# Designing a minibinder against Cas2

The target is the CRISPR-associated endoribonuclease Cas2 from Actinomycetota.

Target sequence: MDLLVAYDVATRDREGERRLAEVAAVCERYGVRVQYSVFECRLTATAAESLVVELEATILPSDDSVLIYRFPGDLRTSRQALGRRRGSGPAGPWIV

Starting binder sequence: SKIRRIYYQLLQDEDGNYYYRVKERGEVRKEKVSYEQAKQVLIDLLEMDFNGPNAYITDEPLEDVEGIVSYITVVVEVEED

Predicted starting complex, target first:
């Protein structure tokens, strides 16, 4: 099973930086970094469950986000989200 | 200034074939891709969503989607002079 794990950890303070390092360390035990914020993890179903549990234990749900895709799978429905809901929409510095 | 939207998409049809599609200003480029290429496209789209400037996943309905059963779209918004 191929999992693609993307994460965004809020690093506003030392505790956020610690969580970022810890999230990266967890992901490195399960897979390989393929982009700045994305890991590819080739796992059994049991190991995939362990990865999710560890990530849940590591992130701060109010601040941090993790998105996990199972590949192959339905590109819209096979994803799992942990932590802070990421918005959809152009709420950035380009609000005019 | 105006905002131009570029739509980057990974599509899957009823037969399980993957396509990488880019749509900008009504121009559509679509390329059939292998399984490994499709995985790489998904990896790149996730990185764009998480770390790209002015990029986000959208649930906007596809147009011209006959035969497509699964897709993911990232929109990149670009400022024009």

All structures and outcomes described here are computed predictions, not laboratory measurements.

## The binder's helix and neighboring strands

What happens when the binder receives R5K+K39E? Binder R5 has no stable target contact. K39, on the helix, forms salt bridges with target D2 and E40 and packs against F71.

Result: The variant ranks far lower, and the starting design remains the incumbent, the best so far. No reliable pose emerges. A glutamate facing two acidic target residues would plausibly be repelled, though R5K may contribute too.

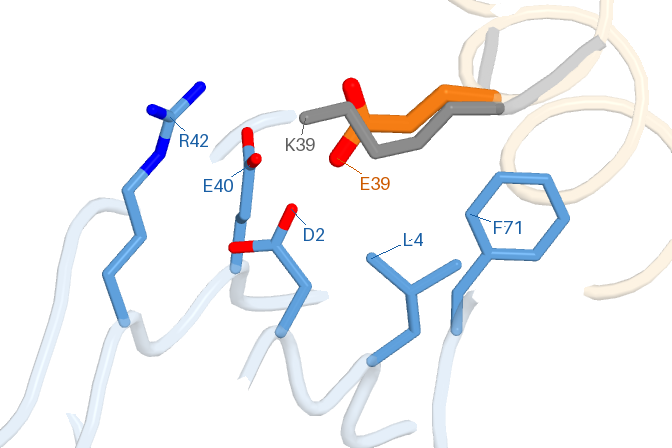
K39E is overlaid on the earlier pose near target D2, E40 and F71, with the old side chain gray, the new one orange and target residues blue. Dashes in these pictures mark polar contacts in a single prediction; the discussion ignores those that don't recur across predictions.

How does L46W+Y71E fare? Binder L46 packs against target L4 and Y69, while binder Y71 lies against target R76 and hydrogen-bonds to it.

Result: Computed binding goes down, and the edits are dropped. W46 contacts target A6 and L67 instead, E71 only grazes L75 and R76, and binder D44 loses its hydrogen bond to target Q35. The bulky tryptophan may displace the helix, and glutamate seems a poor substitute for a ring against arginine, despite its complementary charge.

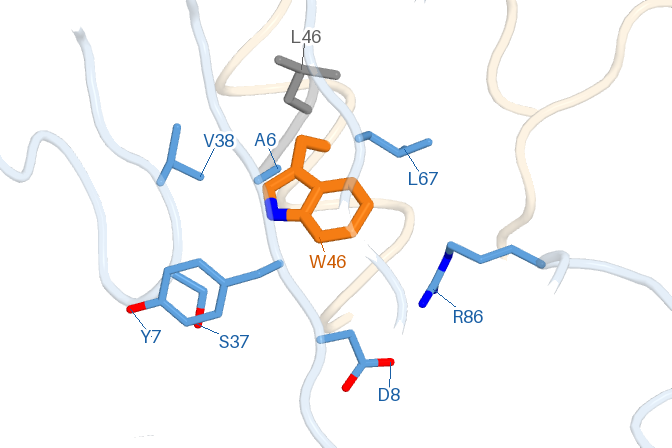
L46W is shown with target A6, V38 and L67.

What does F50M+I57V do? Binder F50, on the helix, rests on target A6, Y7, D8, L67 and R86. Strand residue I57 only brushes target L67, Y69, R79 and S88.

Result: This variant ranks higher and becomes the incumbent. M50 keeps the same partners, V57 still makes only glancing contact, and binder L46 now reaches target A6. Flexible methionine and smaller valine may let the surfaces settle together, but their effects cannot be separated.

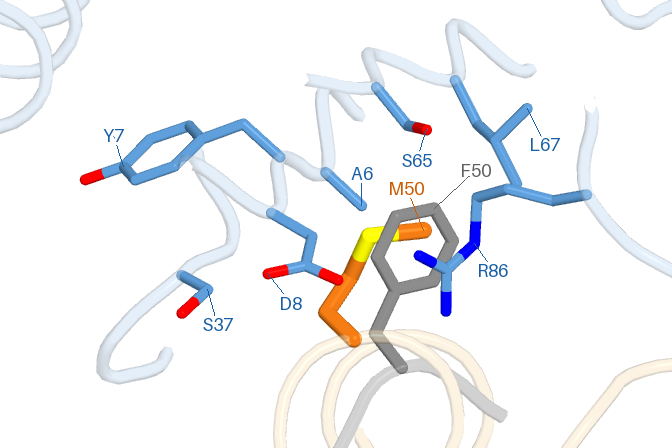
F50M is shown among target A6, Y7, D8, L67 and R86.

What follows from L10A+Y71M? Binder L10 packs against target L75, and binder Y71 against target R76.

Result: The pair is predicted to be very harmful and is discarded. A10 has no stable contact, M71 merely skims target L75, and binder I72 also loses its hold on L75. Stripping nonpolar cover from this leucine while giving up R76 is a likely cause.

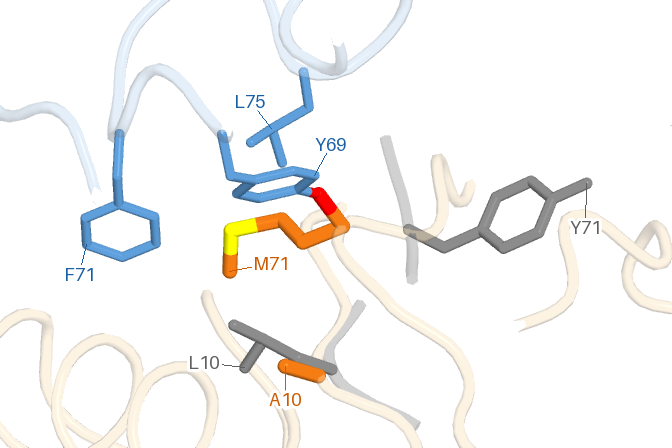
L10A and Y71M are shown near target Y69, F71 and L75, with the old binder overlaid on the new pose.

What about D49L+N51R? On the binder's helix, D49 meets target R86 through both a salt bridge and a backbone hydrogen bond. N51 hydrogen-bonds to target S37.

Result: Computed binding goes up, making this the incumbent. L49 gives up the salt bridge but keeps the backbone bond. R51 packs against target Y36, and binder E47 gains a hydrogen bond to the Y36 backbone. Arginine's long, flat-ended side chain suits an aromatic neighbor, and the exposed salt bridge may have been worth little. Either edit could be responsible.

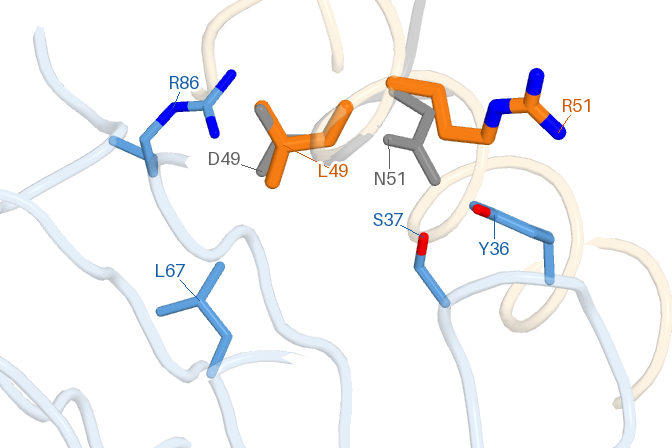
D49L and N51R are shown with target Y36, S37 and R86.

## The interface rim

Does Q12R+K30I matter? Both positions lie on binder strands, and neither has a lasting target contact.

Result: The variant is expected to reduce affinity sharply, so the incumbent stays. Neither new residue engages the target, yet the pose shifts. Binder E47 loses its bond to the target Y36 backbone, and binder Y56 leaves target G89 and P90. The contacts do not explain why these edits move the binder.

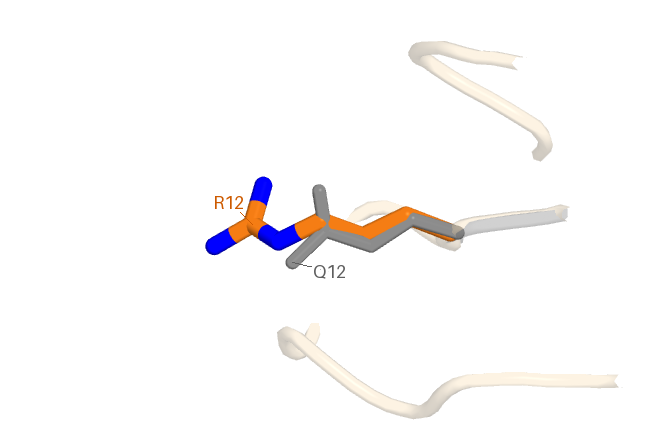
Q12R is shown with the old binder overlaid on the new pose and no target residue near enough to draw.

What comes of E27K+T58D? Binder E27 sits on a strand and T58 in a loop, both without a persistent target partner.

Result: The pair is predicted to be helpful and is carried forward. K27 remains out of contact, and D58 just grazes target S88. Binder A38 gains packing on target F71, while binder K39 loses its salt bridge to target D2. An acid may suit the surroundings of target R79 and R86, but no new salt bridge supports that guess.

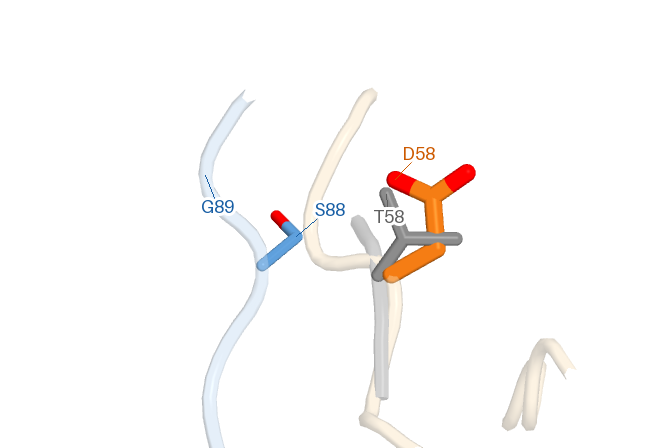
T58D is shown beside target S88 and G89.

## The target's Q35–S37 turn

How does the design respond to V41L+E47Q? Binder V41 has no stable target contact. E47 packs against target Q35, Y36 and S37 and hydrogen-bonds to the backbones of the latter two.

Result: It ranks lower, and the incumbent is kept. Q47 retains both hydrogen bonds but loses packing on S37, and binder A38 and L42 lose target F71 and L75, respectively. A charged carboxylate may accept backbone hydrogen bonds better than an amide does. Alternatively, L41, which stays off the target, may nudge the helix.

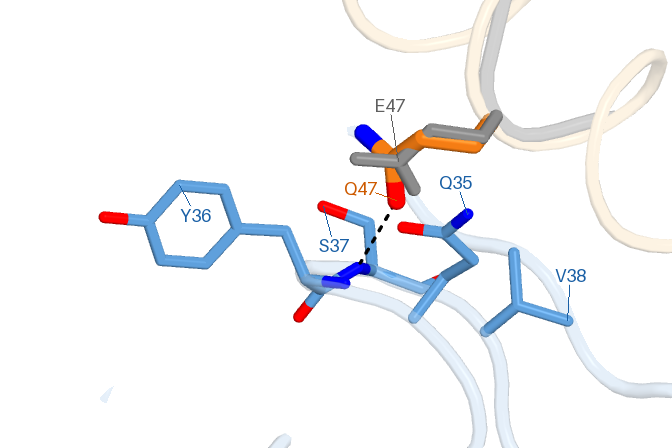
E47Q is shown against target Q35, Y36 and S37.

And I3Y+E47L? Binder I3 is a strand residue with no lasting target contact, while E47 holds the backbone of target Y36 and S37.

Result: Computed binding goes down steeply, and both edits are set aside. Y3 finds no partner, and L47 packs only against target V38. A leucine side chain cannot hydrogen-bond, so the loss probably reflects polar backbone groups left unpaired, although I3Y is not tested alone.

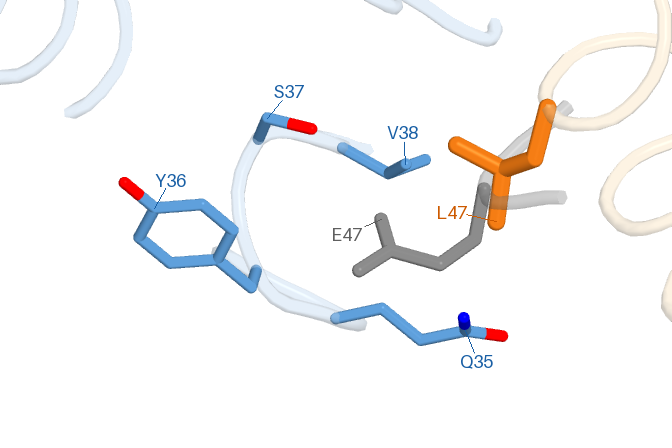
E47L is shown with target Q35, Y36, S37 and V38.

## The target's R86–S88 loop and nearby surface

What is the effect of V57P+I72L? In the incumbent, the backbone of binder V57 hydrogen-bonds to the backbones of target R86 and S88. Binder I72 packs against target Y69 and L75.

Result: The variant is expected to reduce affinity and is not kept. P57 touches target W94 but loses the backbone pairing, and L72 keeps only Y69. Proline lacks an amide hydrogen and fits strands poorly, while leucine's different branching may cost the L75 contact.

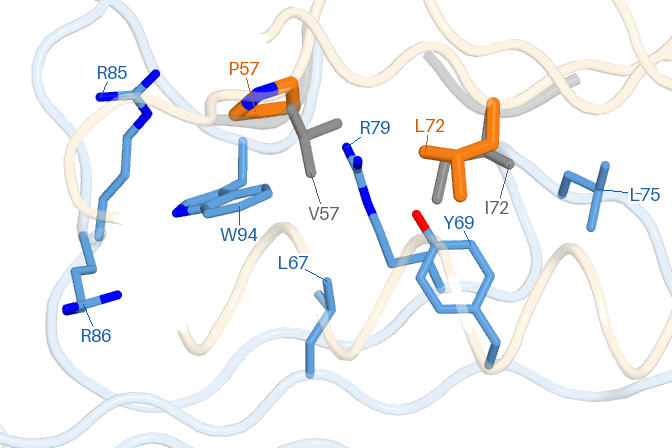
V57P and I72L are shown with target Y69, L75, R86 and W94.

Where does K39I+Y56D lead? Binder K39 pairs with target E40 and packs against F71. Binder Y56 rests on target S88.

Result: This variant ranks far below the incumbent and is dropped. I39 keeps F71 but cannot form the salt bridge, and D56 contacts target G87 instead, hydrogen-bonding to its backbone. Binder Y18 and A38 lose target F71, and binder Y35 loses P72. The new bond apparently cannot make up for losing a charge pair, a ring and the surrounding packing.

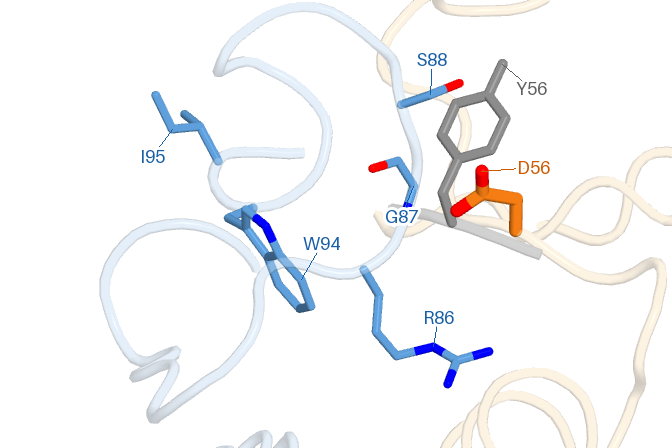
Y56D is shown near target R86, G87 and S88.

How does N54I+D58E turn out? Both are binder loop positions: N54 has no stable partner, and D58 lightly touches target S88.

Result: The edits are predicted to be harmful, leaving the incumbent in place. I54 grazes S88, E58 has no lasting contact, and binder Y56 loses its packing on S88. Asparagine and aspartate often support tight turns, so replacing them may distort the loop even though its charge is unchanged.

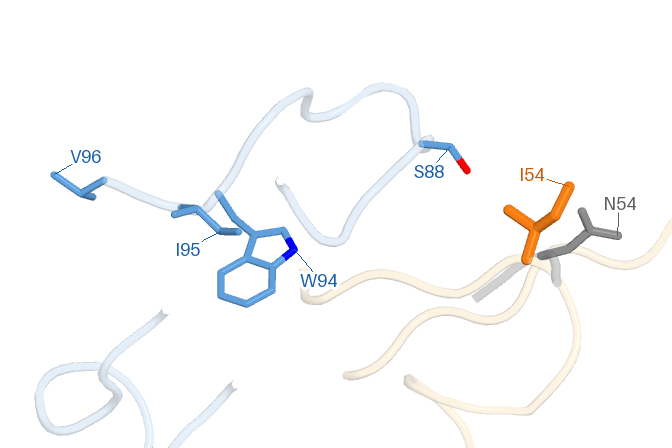
N54I is shown near target S88, W94 and I95.

## The target's sheet and flanking loops

What does L46M+V69D bring? Binder L46 packs against target A6 and Y69, and binder V69 only brushes target D74.

Result: Computed binding goes down, so neither edit is retained. M46 spreads across target L4, V5, A6, L67 and Y69, but binder L49 loses its backbone bond to target R86. D69 still grazes D74, placing two acids close together. That repulsion, or aspartate's poor fit in a strand, may outweigh the broader packing.

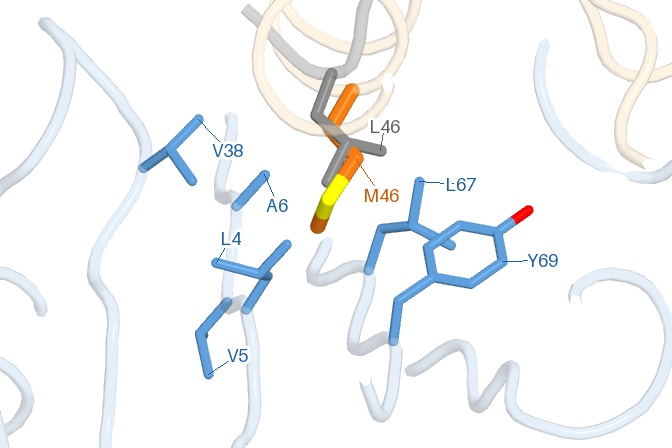
L46M is shown over target L4, V5, A6, L67 and Y69.

What happens with L10Y+Y56F? Binder L10 contacts target L75, and binder Y56 contacts target S88.

Result: The pair is predicted to be harmless, ranking about level with the incumbent, which stays. Y10 keeps L75 and adds target F71, though binder A38 loses F71. F56 still packs against S88. Unless the effects cancel, position 10 tolerates a larger side chain and position 56 does not need its hydroxyl.

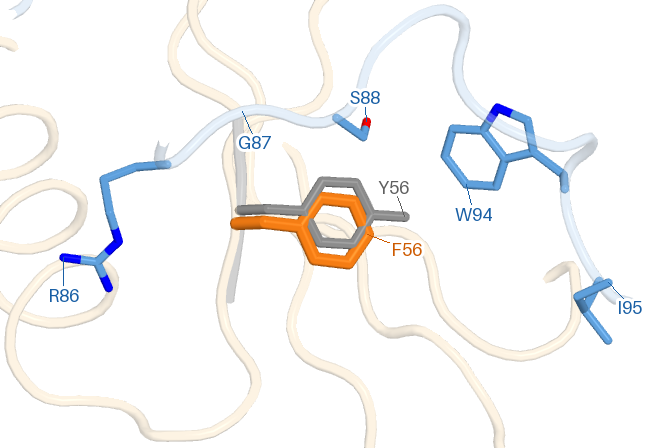
Y56F is shown beside target R86, G87 and S88.

How does N54D+V57E compare? Binder N54 has no stable target contact, whereas V57 pairs with the backbone of target R86 and S88.

Result: It ranks lower and is passed over. D54 remains out of contact. E57 forms a salt bridge with target R79, but the backbone pairing disappears, as does binder Y56's packing on S88. Valine favors a strand shape, which may matter more here than an added charge pair.

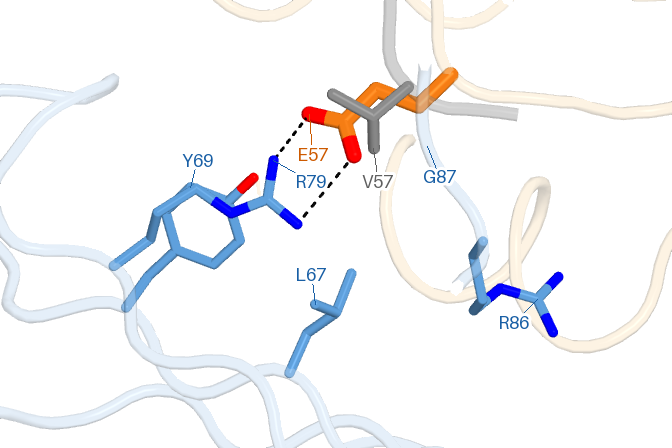
V57E is shown with target R79, R86 and G87.

What does L46Q+E47N do to the complex? Binder L46 covers target A6 and Y69, and its neighbor E47 bonds to the backbone of target Y36 and S37.

Result: The variant is expected to reduce affinity greatly and is discarded. The prediction yields no dependable pose. Glutamine brings a polar group to a nonpolar patch, and asparagine may be too short to reach the turn, so adjacent anchors could be weakened together.

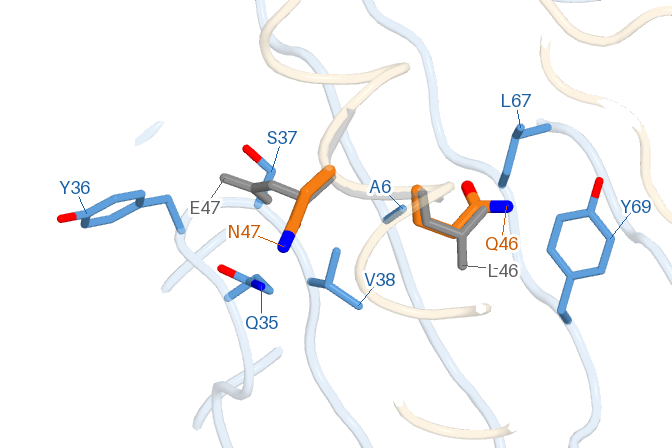
L46Q and E47N are overlaid on the earlier pose near target A6, Y36, S37 and Y69.

What about Y71M+E79Y? Binder Y71 packs against target R76, while binder E79, on the same strand, has no lasting target contact.

Result: Computed binding goes down, and the incumbent stands. Y79 finds no partner, and M71 leaves R76 and only skims target L75. Every replacement of binder Y71 weakens the R76 contact and ranks lower, suggesting that the ring matters, although each comes with another edit.

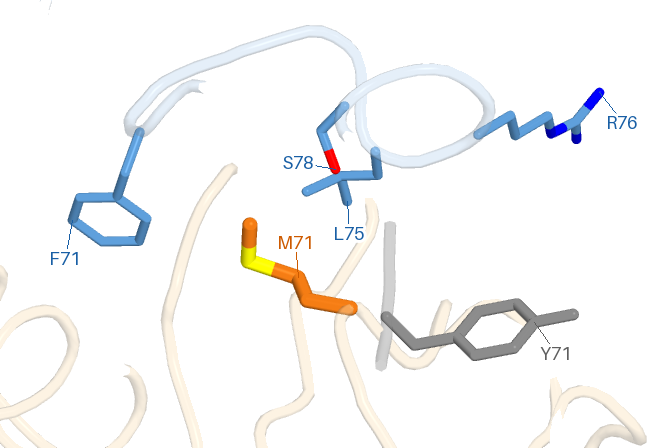
Y71M is shown near target F71, L75 and R76.

## What Cas2 wants from a binder

The best design carries E27K+D49L+F50M+N51R+I57V+T58D. It ranks far higher than the start, and its interface is predicted with confidence.

Final binder sequence: SKIRRIYYQLLQDEDGNYYYRVKERGKVRKEKVSYEQAKQVLIDLLEMLMRGPNAYVDDEPLEDVEGIVSYITVVVEVEED

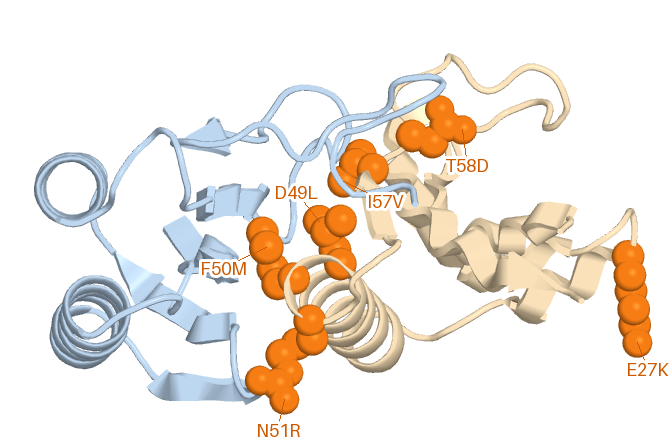
The whole final complex is shown with the target pale blue, the binder pale orange and the side chains that differ from the start as orange spheres.

Because the edits come in pairs, preferences at single positions are inferences. The predictions favor a nonpolar helix face on the target's sheet: binder L42, I43, L46 and M50 cover target L4, V34, A6, L67 and Y69. Beside them, binder L10, Y18, Y35, A38 and I72 offer nonpolar or aromatic surface to the patch around target F71, P72 and L75.

Around this core, the predictions favor lysine at binder position 39 for target E40, glutamate at 47 for the Y36–S37 backbone, and arginine at 51 against Y36. Rings suit binder position 56, against target S88, and position 71, against R76. Valine at 57 allows backbone pairing with target R86 and S88. Binder D44 and D59 add polar links to target Q35 and R79, though neither is varied.

The predictions argue against removing the positive charge at binder position 39, putting a bulky or polar residue at 46, replacing E47 or Y71, shrinking L10, or placing proline or glutamate at 57. An added contact is no guarantee of better computed binding, and even positions that never touch the target deserve care.